Mutating a nanobody against a bacterial release factor domain protein

The target, a bacterial prokaryotic-type class I peptide chain release factors domain-containing protein: MTGTAPGAYPFLALADQVFLKQCILDVYTASGPGGQKRNRTYSAVRLTHRPTGLSACAEESRSQHENRERALRRLKIILALRLRALPEHDWNLPEELLPYFQPAVIRMNPKNEHYPLFCAAMLDLLFRQRGSLSTTARVLGISTAQCGPLFVISKELMAAANAIRAQFGLKPIKH

The starting binder, a nanobody (VHH): DVQLVESGGGLVQPGGSLRLSCAASESTFSEIMMAWYRQGPGEQRELVAVITSSGSATYADSVKGRFTISRDNAKNMVYLLMSNLRPEDTAVYYCNRLLGDPWGQGTQVTVSS

Co-folded model of the target and the binder:
Amino acid sequence: MTGTAPGAYPFLALADQVFLKQCILDVYTASGPGGQKRNRTYSAVRLTHRPTGLSACAEESRSQHENRERALRRLKIILALRLRALPEHDWNLPEELLPYFQPAVIRMNPKNEHYPLFCAAMLDLLFRQRGSLSTTARVLGISTAQCGPLFVISKELMAAANAIRAQFGLKPIKH
Amino acid sequence: DVQLVESGGGLVQPGGSLRLSCAASESTFSEIMMAWYRQGPGEQRELVAVITSSGSATYADSVKGRFTISRDNAKNMVYLLMSNLRPEDTAVYYCNRLLGDPWGQGTQVTVSS
């Protein structure tokens, strides 16, 4: 986990074309069981985010375009999971997330375009609350029982939340 | 055990202003986010503004620049100042916690010439 004053939001709030200008794009031939000399395609993509040095790869498609979209999404998720806003920075719910906070339910899944921003916002709040689910829930106006499930909608989000909790001496979230 | 009483709605001409008030009975009011929702005719309830316990506000695109949410933690009050009102702002307005349930009766805002 890397703490920066504003966390990941300034990067995640950028339009994709602006965000990509901050990145170095590398195209390469994926290695693996199916990789043959005659069927080489330069379709694998690595994106490196210059301001942070973080990177992500995608190799699953023969289409460079599809792999770039996948790498972009993965890089945004990595930023969200690893960059924490420092506690001195006020926490606020990003405006892009408002449509997903419907009455009595939060509608978020890992395929949603704002999933990286959701991860960043929720982990920043948890970190600000020193890993406490009860005080995090209080800020959101929900019960502790409703709060835990928000952090386990994916394996990587749960692992990041538990790393924060471990930093403050707390047990992993049970689900 | 939470009661929410909205008030300040009414009939107003386009371009007019109203200030909505919400009295909350939550003992931890000063620690939680509060929100204004609205429900237009035949529509689902939608989030229009939120405010953190420290006073930081976030607005839906449809109301940005026209509405201002505020709070008075000493009085357990949340407010919504609505200006430059439009017919599409016609709705019942509710305050609540960000994901609250139960709901108050709301306060009707009607914008009509």
């Amino acid at each position: 986990m890397t703490g920066t004053a504003p966390g990941a939001y300034p990067f995640l709030a950028l339009a994709d074309q602006v965000f990509l200008k901050q990145c170095i794009l590398d195209v390469y031939t994926a290695s693996g069981p199916g990789g043959q000399k005659r069927n080489r395609t330069y379709s694998a993509v690595r994106l490196t985010h210059r301001p942070t040095g973080l990177s992500a790869c995608a190799e699953e498609s023969r289409s460079q375009h599809e792999n770039r979209e996948r790498a972009l999404r993965r890089l945004k998720i990595i930023l969200a999971l690893r960059l924490r806003a420092l506690p001195e920075h006020d926490w606020n719910l990003p405006e892009e997330l408002l449509p997903y906070f419907q009455p009595a339910v939060i509608r978020m899944n890992p395929k949603n375009e704002h999933y990286p921003l959701f991860c960043a916002a929720m982990l920043d709040l948890l970190f600000r609350q020193r890993g406490s689910l009860s005080t995090t829930a209080r800020v959101l106006g929900i019960s502790t029982a409703q709060c835990g499930p928000l952090f386990v909608i994916s394996k990587e989000l749960m692992a990041a939340a538990n790393a924060i909790r471990a930093q403050f001496g707390l047990k992993p979230i049970k689900h | 055990d939470v009661q929410l009483v909205e008030s300040g709605g009414g009939l107003v001409q386009p371009g007019g202003s109203l200030r909505l008030s919400c009295a909350a009975s939550e003992s931890t009011f000063s620690e939680i986010m509060m929100a204004w929702y609205r429900q237009g005719p035949g529509e689902q309830r939608e989030l229009v503004a939120v405010i953190t316990s420290s006073g930081s506000a976030t607005y839906a695109d449809s109301v940005k620049g026209r509405f201002t949410i505020s709070r008075d933690n000493a009085k357990n009050m949340v407010y919504l100042l609505m200006s430059n009102l439009r017919p599409e702002d016609t709705a019942v307005y509710y305050c609540n916690r960000l994901l609250g349930d139960p709901w108050g009766q709301g306060t009707q805002v009607t914008v009509s010439s």

All structures and binding outcomes here come from computational prediction, and none has been measured experimentally. Residues are numbered sequentially along each chain, not by an antibody scheme.

The site combines helices and loops. In the starting design, CDR1 meets target Trp91, Arg138 and Val139, while CDR2 lies along target Asn92, Leu93, Glu95 and Leu98. CDR3 reaches target Gly141 and the hydrophobic Phe101, Ile106, Leu140 and Ile142, and the framework touches target Glu95, Leu98 and Pro103. Note that each chain has a Leu98. Every variant is made from, and compared with, the reference: the best design so far, initially the starting nanobody.

Q: What happens when the binder takes I32T, S54N, T58L and L99I together?

A: The variant scores far below the reference. No reliable complex is predicted, so only the old contacts offer clues. Binder Thr58 hydrogen-bonds to target Asn92 and the Leu93 backbone, and leucine has no hydroxyl for such a role. Binder Leu99 rests against target Ile106 and Ile142, where a different shape may fit poorly. No single mutation can be blamed.

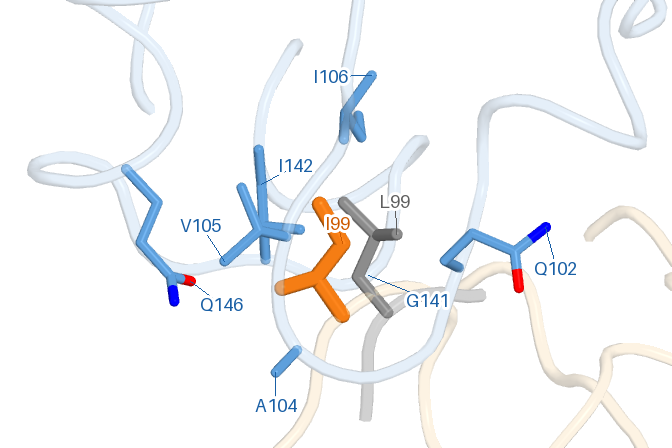
L99I near target Ala104, Ile106 and Ile142, with the old side chain gray, the new one orange and target residues blue. Only one of the repeated predictions is pictured each time, with dashes for its possible hydrogen bonds; a bond that most other predictions lack is treated as absent in the text.

Q: How does the combination of E31S, S54H, S56Y and T58I fare?

A: It is computed to be highly unfavorable, and the binder's placement is uncertain. E31S removes the charge behind a salt bridge with target Arg138, S56Y puts a large ring where serine meets target Asn92, and T58I removes the hydroxyl at binder position 58. Any of these could contribute.

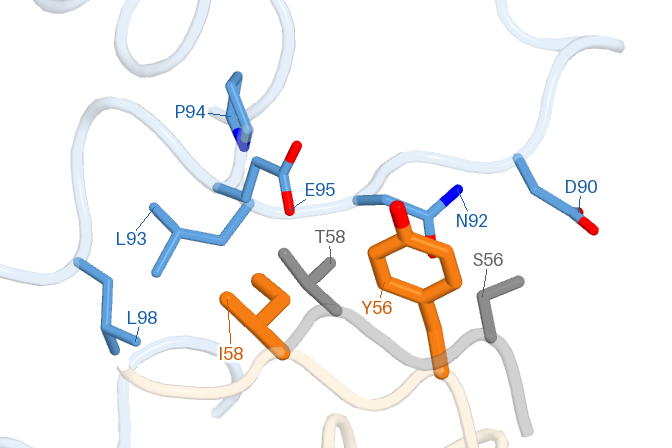
T58I and S56Y beside target Asn92, Leu93, Glu95 and Leu98.

Q: What do I32L, S53G, S56R and A57T do together?

A: The variant outperforms the reference in silico and replaces it, so all four mutations carry forward. Where binder Ser56 meets only target Asn92, Arg56 also lies against Asp90 and hydrogen-bonds to its backbone. A long, positive side chain plausibly suits this acidic spot. The backbone of binder Thr57 now bonds to target Asn92, binder Leu32 keeps the contact with target Arg138, and Gly53 has no lasting partner.

Elsewhere, binder Ser54 gains a hydrogen bond to target Asp90, and binder Leu99 pairs its backbone with those of target Ala104 and Leu140. Binder Tyr37 and Val50 lose packing on target Pro103 and Leu98, respectively. The added bonds may outweigh those losses, but the credit belongs to the set.

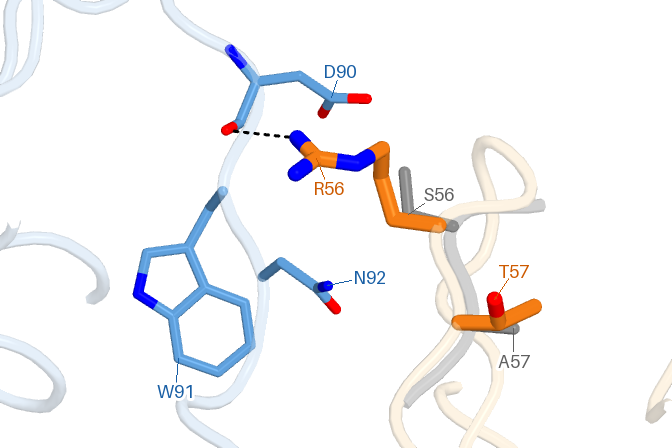
S56R and A57T beside target Asp90, Trp91 and Asn92.

Q: What is the effect of G100F, in CDR3?

A: It is predicted to weaken binding greatly. Binder Gly100 only grazes the target, whereas Phe100 lies against target Gly141 and makes a backbone hydrogen bond with it. However, binder Met33 loses its backbone bond to target Val139, and binder Arg97, while gaining a bond to the target Arg138 backbone, comes close to that residue's positive charge. The ring may buy local contact at the expense of the surrounding fit.

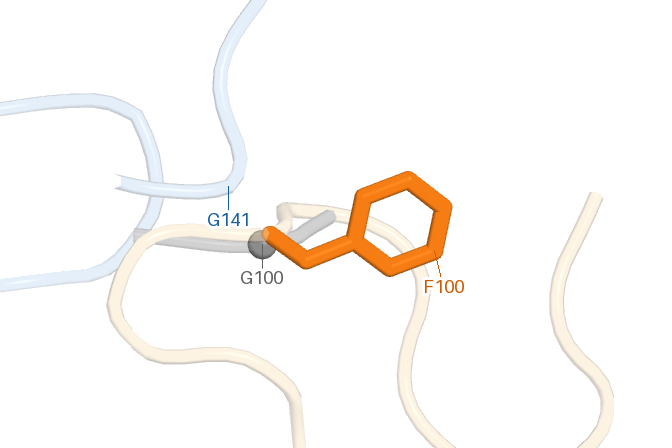
G100F beside target Gly141.

Q: How does R56L, in CDR2, compare?

A: It scores far below the reference. Leucine still touches target Asp90 and Asn92, but the hydrogen bond to the Asp90 backbone is gone. Backbone bonds from binder Met33 to target Val139 and from binder Leu99 to target Ala104 also disappear. This suggests that arginine's polar, charged tip helps seat the binder in a way that packing alone does not.

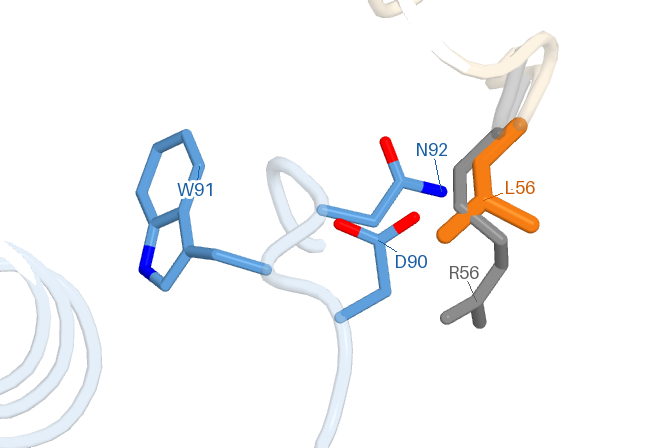
R56L with target Asp90, Trp91 and Asn92.

Q: What does L99I do on its own?

A: It underperforms by a wide margin in silico. Binder Leu99 nestles among target Phe101, Ile106, Leu140 and Ile142, with backbone hydrogen bonds to Ala104 and Leu140. Isoleucine keeps much of the hydrophobic contact and adds target Ala104 and Val105, but loses Leu140 and the backbone bonds. Its branch sits closer to the main chain, which may obstruct that pairing.

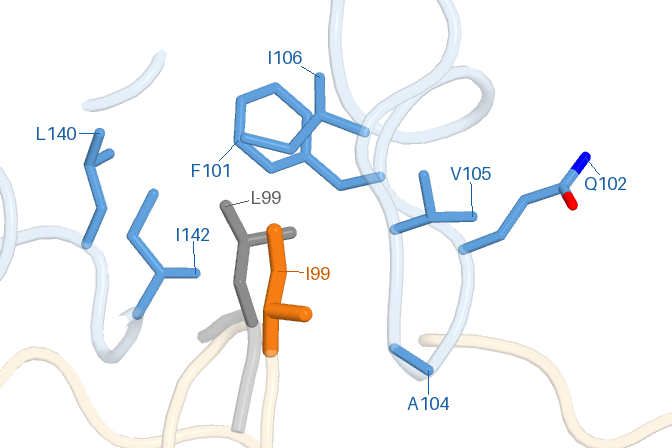
L99I among target Phe101, Ala104, Val105, Ile106, Leu140 and Ile142.

Q: And L98M, at the neighboring binder position?

A: This is computed to be strongly unfavorable. Binder Leu98 sits against target Leu93, Phe101 and Leu140, while the methionine variant yields no dependable arrangement to inspect. Methionine is also hydrophobic, but longer and more flexible, so leucine's compact shape probably matters here.

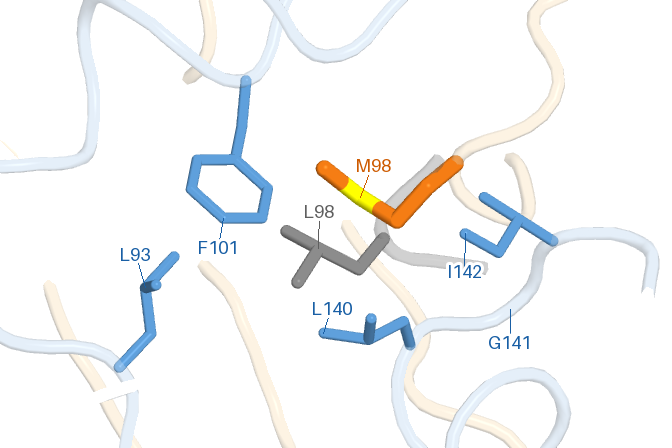
L98M near target Leu93, Phe101 and Leu140.

Q: What follows from R97Q, also in CDR3?

A: It is predicted to strengthen binding, and this variant becomes the reference. Like the arginine, binder Gln97 touches target Gly141, and it adds a hydrogen bond to the backbone of target Arg138. A neutral amide can presumably approach that positive residue without repulsion. Binder Met33 also gains contact with target Leu125, and binder Tyr37 with target Gln102 and Pro103, although binder Leu98 loses target Leu140.

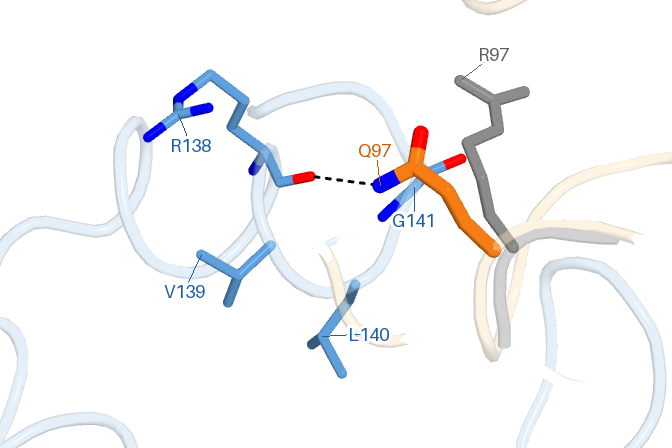
R97Q beside target Arg138, Val139, Leu140 and Gly141.

Q: Where does a variant with L32T, R56T, T58S and Q97R land?

A: It scores below the reference. Binder Ser58 preserves threonine's hydrogen bonds, Thr32 bonds to the target Arg138 backbone, and Thr56 trades the bond with target Asp90 for bonds with Trp91 and Asn92. Restoring binder Arg97 gives up glutamine's bond to target Arg138, and contacts with target Leu125 and Gln102 are lost. That reversal may explain part of the decline, though it is not isolated here.

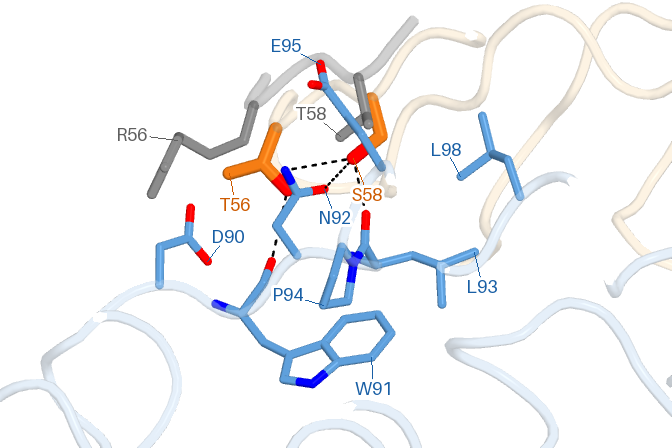
T58S and R56T along target Asp90, Trp91, Asn92, Leu93 and Glu95.

Q: What about S54R, R56K, Y59F and L98R?

A: The variant underperforms severely in silico, with no well-defined complex. L98R brings a charge to the position facing hydrophobic target Leu93 and Phe101, a likely cost. Binder Ser54 and Arg56, which hydrogen-bond to target Asp90, are replaced too, as is the marginally involved Tyr59, so the cause remains unresolved.

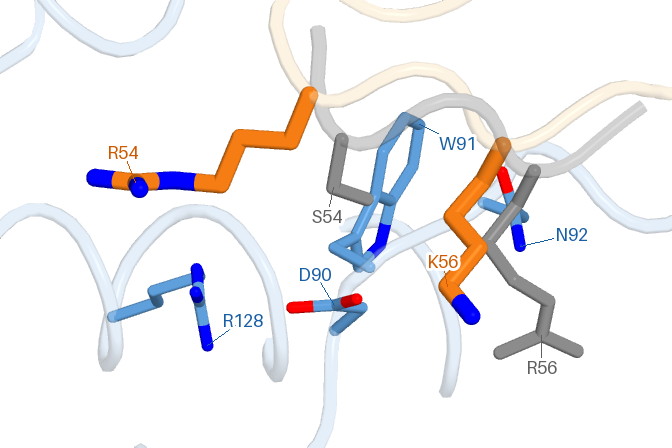
R56K and S54R near target Asp90, Trp91, Asn92 and Arg128.

Q: How does T58I behave alone?

A: It is predicted to weaken binding sharply, and the binder cannot be placed with confidence. Binder Thr58 combines hydrogen bonds to target Asn92 and the Leu93 backbone with packing against target Glu95 and Leu98. Isoleucine keeps threonine's branching but swaps its hydroxyl for a larger, nonpolar group. Since serine retains those bonds, a small side chain with a hydroxyl appears to be what fits.

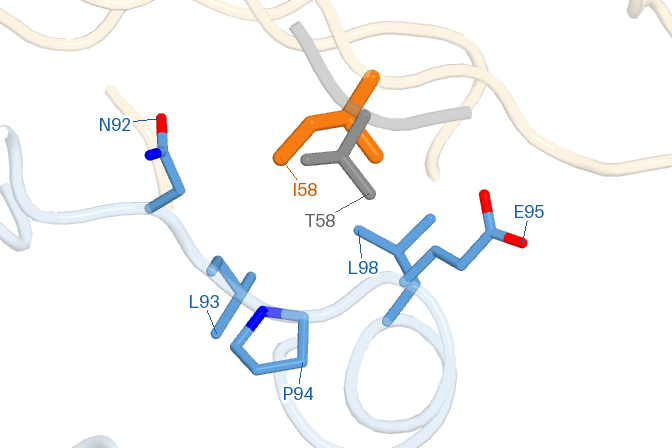
T58I beside target Asn92, Leu93, Glu95 and Leu98.

Q: What comes of combining E31M, T57N, L98F and G100Q?

A: The result scores far below the reference. Binder Phe98 adds target Leu140 to leucine's contacts, Gln100 leans on target Gly141, and Asn57 keeps the backbone bond to target Asn92. Against this, binder Met31 offers only packing in place of the salt bridge with target Arg138. Binder Met33 also loses target Leu125, and binder Tyr37 and Arg45 lose target Gln102. These losses may matter more than the added packing.

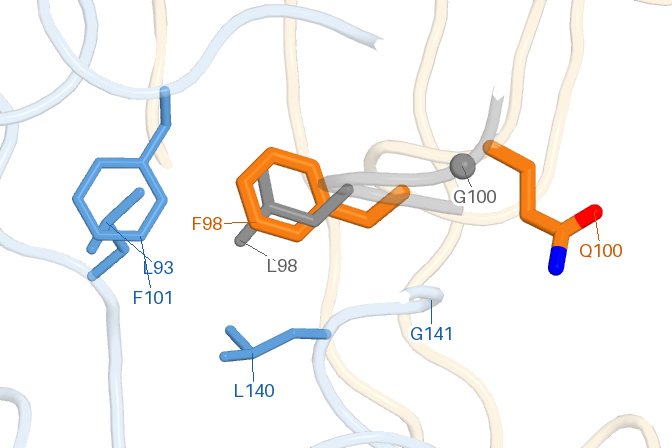
L98F and G100Q with target Leu93, Phe101, Leu140 and Gly141.

Q: What does the binder mutation L98W do?

A: It is computed to be very unfavorable, leaving no trustworthy model of the contacts. Tryptophan may be too bulky for the space leucine occupies beside target Leu93 and Phe101. Together with L98M, this suggests that hydrophobicity is not enough without a matching shape.

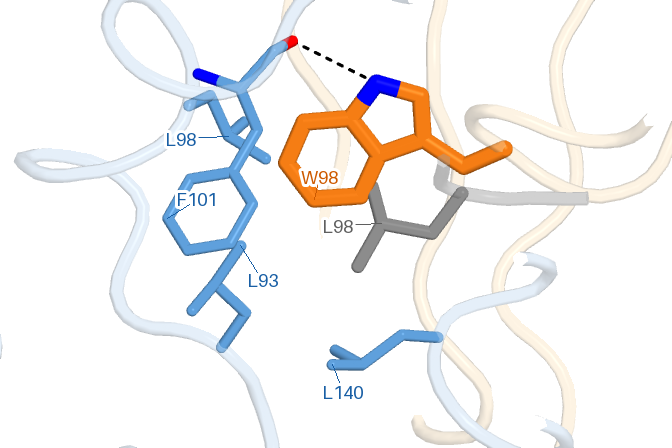
Binder L98W near target Leu93, Leu98, Phe101 and Leu140.

Q: How do M33I, S54G, Q97R and L99F fare as a set?

A: They underperform heavily in silico, and the binding geometry is unresolved. Binder Met33 normally touches target Trp91, Leu125 and Val139, a reach that isoleucine may lack. S54G and Q97R replace hydrogen-bond partners of target Asp90 and Arg138, and L99F puts a ring into leucine's hydrophobic niche. Their individual effects cannot be separated.

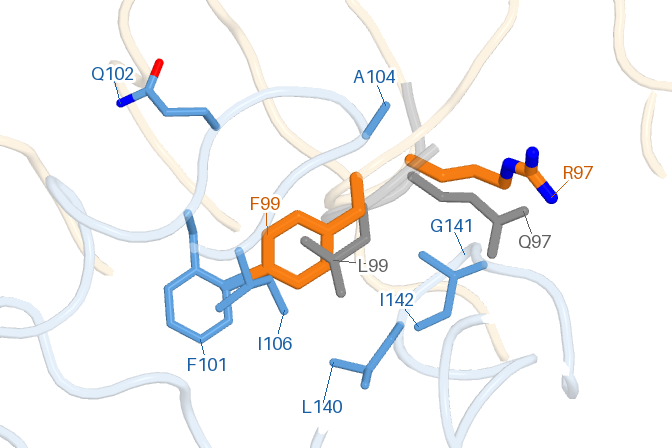
L99F and Q97R near target Phe101, Ile106, Leu140, Gly141 and Ile142.

Q: What is the outcome of V50T, S54A, G100F and D101S?

A: The variant scores far below the reference, without a convincing predicted complex. V50T adds polarity against target Leu93, and S54A removes the hydroxyl facing target Asp90. Binder Asp101 only brushes target Pro103 and Ala104. G100F, computed to be unfavorable alone in an earlier reference, is a plausible contributor but need not be the only one.

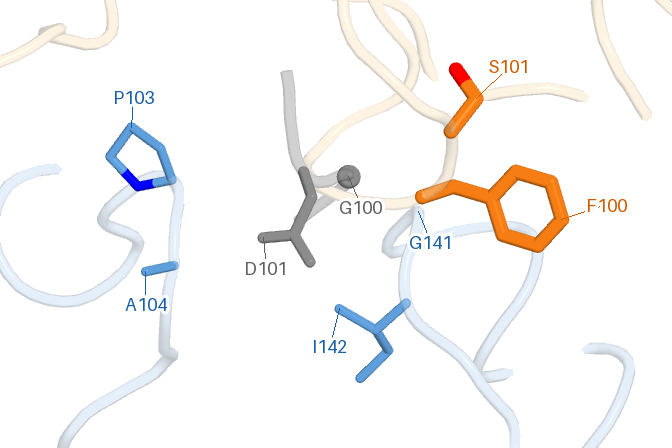
G100F and D101S near target Pro103, Ala104, Gly141 and Ile142.

Q: What happens with L32I, which restores the starting residue at this CDR1 position?

A: It is predicted to weaken binding substantially. Either isomer rests against target Arg138, so the local contact does not explain the difference. Binder Met33 loses target Leu125, and binder Tyr37 loses target Gln102 and Pro103, hinting that side-chain shape here influences how the whole nanobody sits.

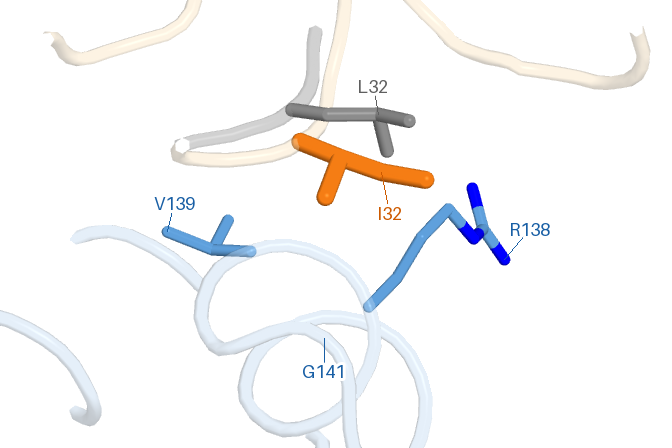
L32I beside target Arg138, Val139 and Gly141.

Q: What do M33V, Q97M, L98P and L99W do in combination?

A: They are computed to be highly unfavorable, and no credible docking emerges. Valine shortens the side chain facing target Trp91 and Leu125, and methionine lacks the amide facing target Arg138. Proline constrains the CDR3 backbone next to binder position 99, where tryptophan may crowd target Ile106 and Ile142. Several of these problems could act at once.

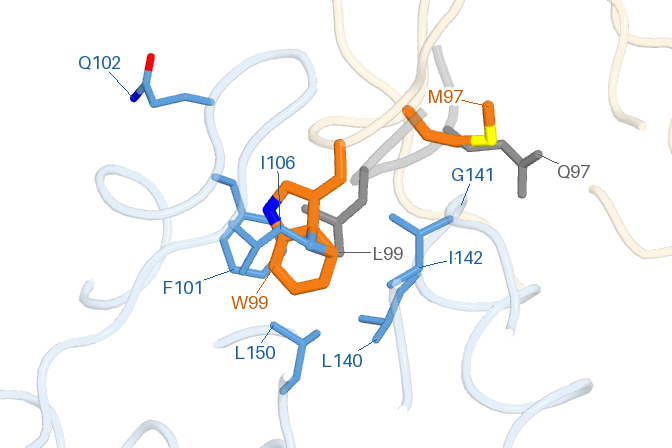
L99W and Q97M among target Phe101, Ile106, Leu140, Gly141, Ile142 and Leu150.

The best design overall is the reference established by R97Q: DVQLVESGGGLVQPGGSLRLSCAASESTFSELMMAWYRQGPGEQRELVAVITGSGRTTYADSVKGRFTISRDNAKNMVYLLMSNLRPEDTAVYYCNQLLGDPWGQGTQVTVSS

It carries I32L, S53G, S56R, A57T and R97Q, scores far above the starting nanobody, and has a confidently predicted interface.

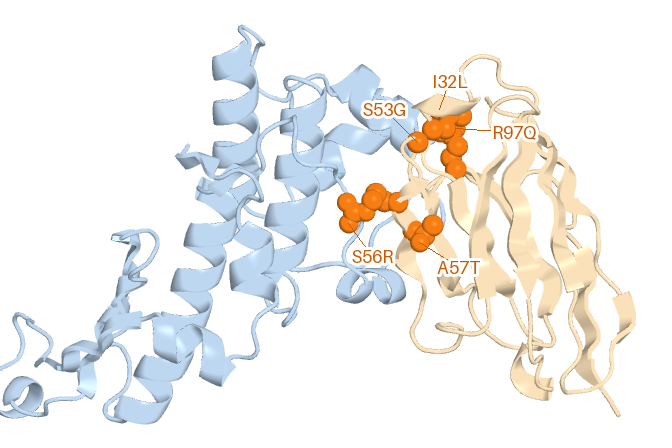
The whole final complex, with the target pale blue, the binder pale orange and the side chains that differ from the start as orange spheres.

Against this target, the predictions favor leucine at binder positions 98 and 99. Together they cover target Leu93, Phe101, Ile106, Leu140 and Ile142, with the Leu99 backbone bonded to target Ala104 and Leu140. Along target Asp90 to Leu93, the predictions favor polar CDR2 side chains: arginine at 56 and a small, hydroxyl-bearing residue at 58, with threonine best supported. Binder Gly53 and Thr57 are never tested alone, so their separate value is unknown.

Around target Arg138, the preferred binder residues are neutral glutamine at 97 and leucine at 32. Binder Glu31, Met33 and Ser54 supply a salt bridge, hydrophobic reach and a hydrogen bond, respectively, and seem worth keeping, though they are only changed alongside other mutations.

The predictions argue against nonpolar replacements at binder positions 56 and 58, a positive charge at 97, a bulky ring at 100, and even conservative swaps of the leucines at 32, 98 and 99. Extra packing appears to be a poor trade when it costs the backbone hydrogen bonds between the two proteins.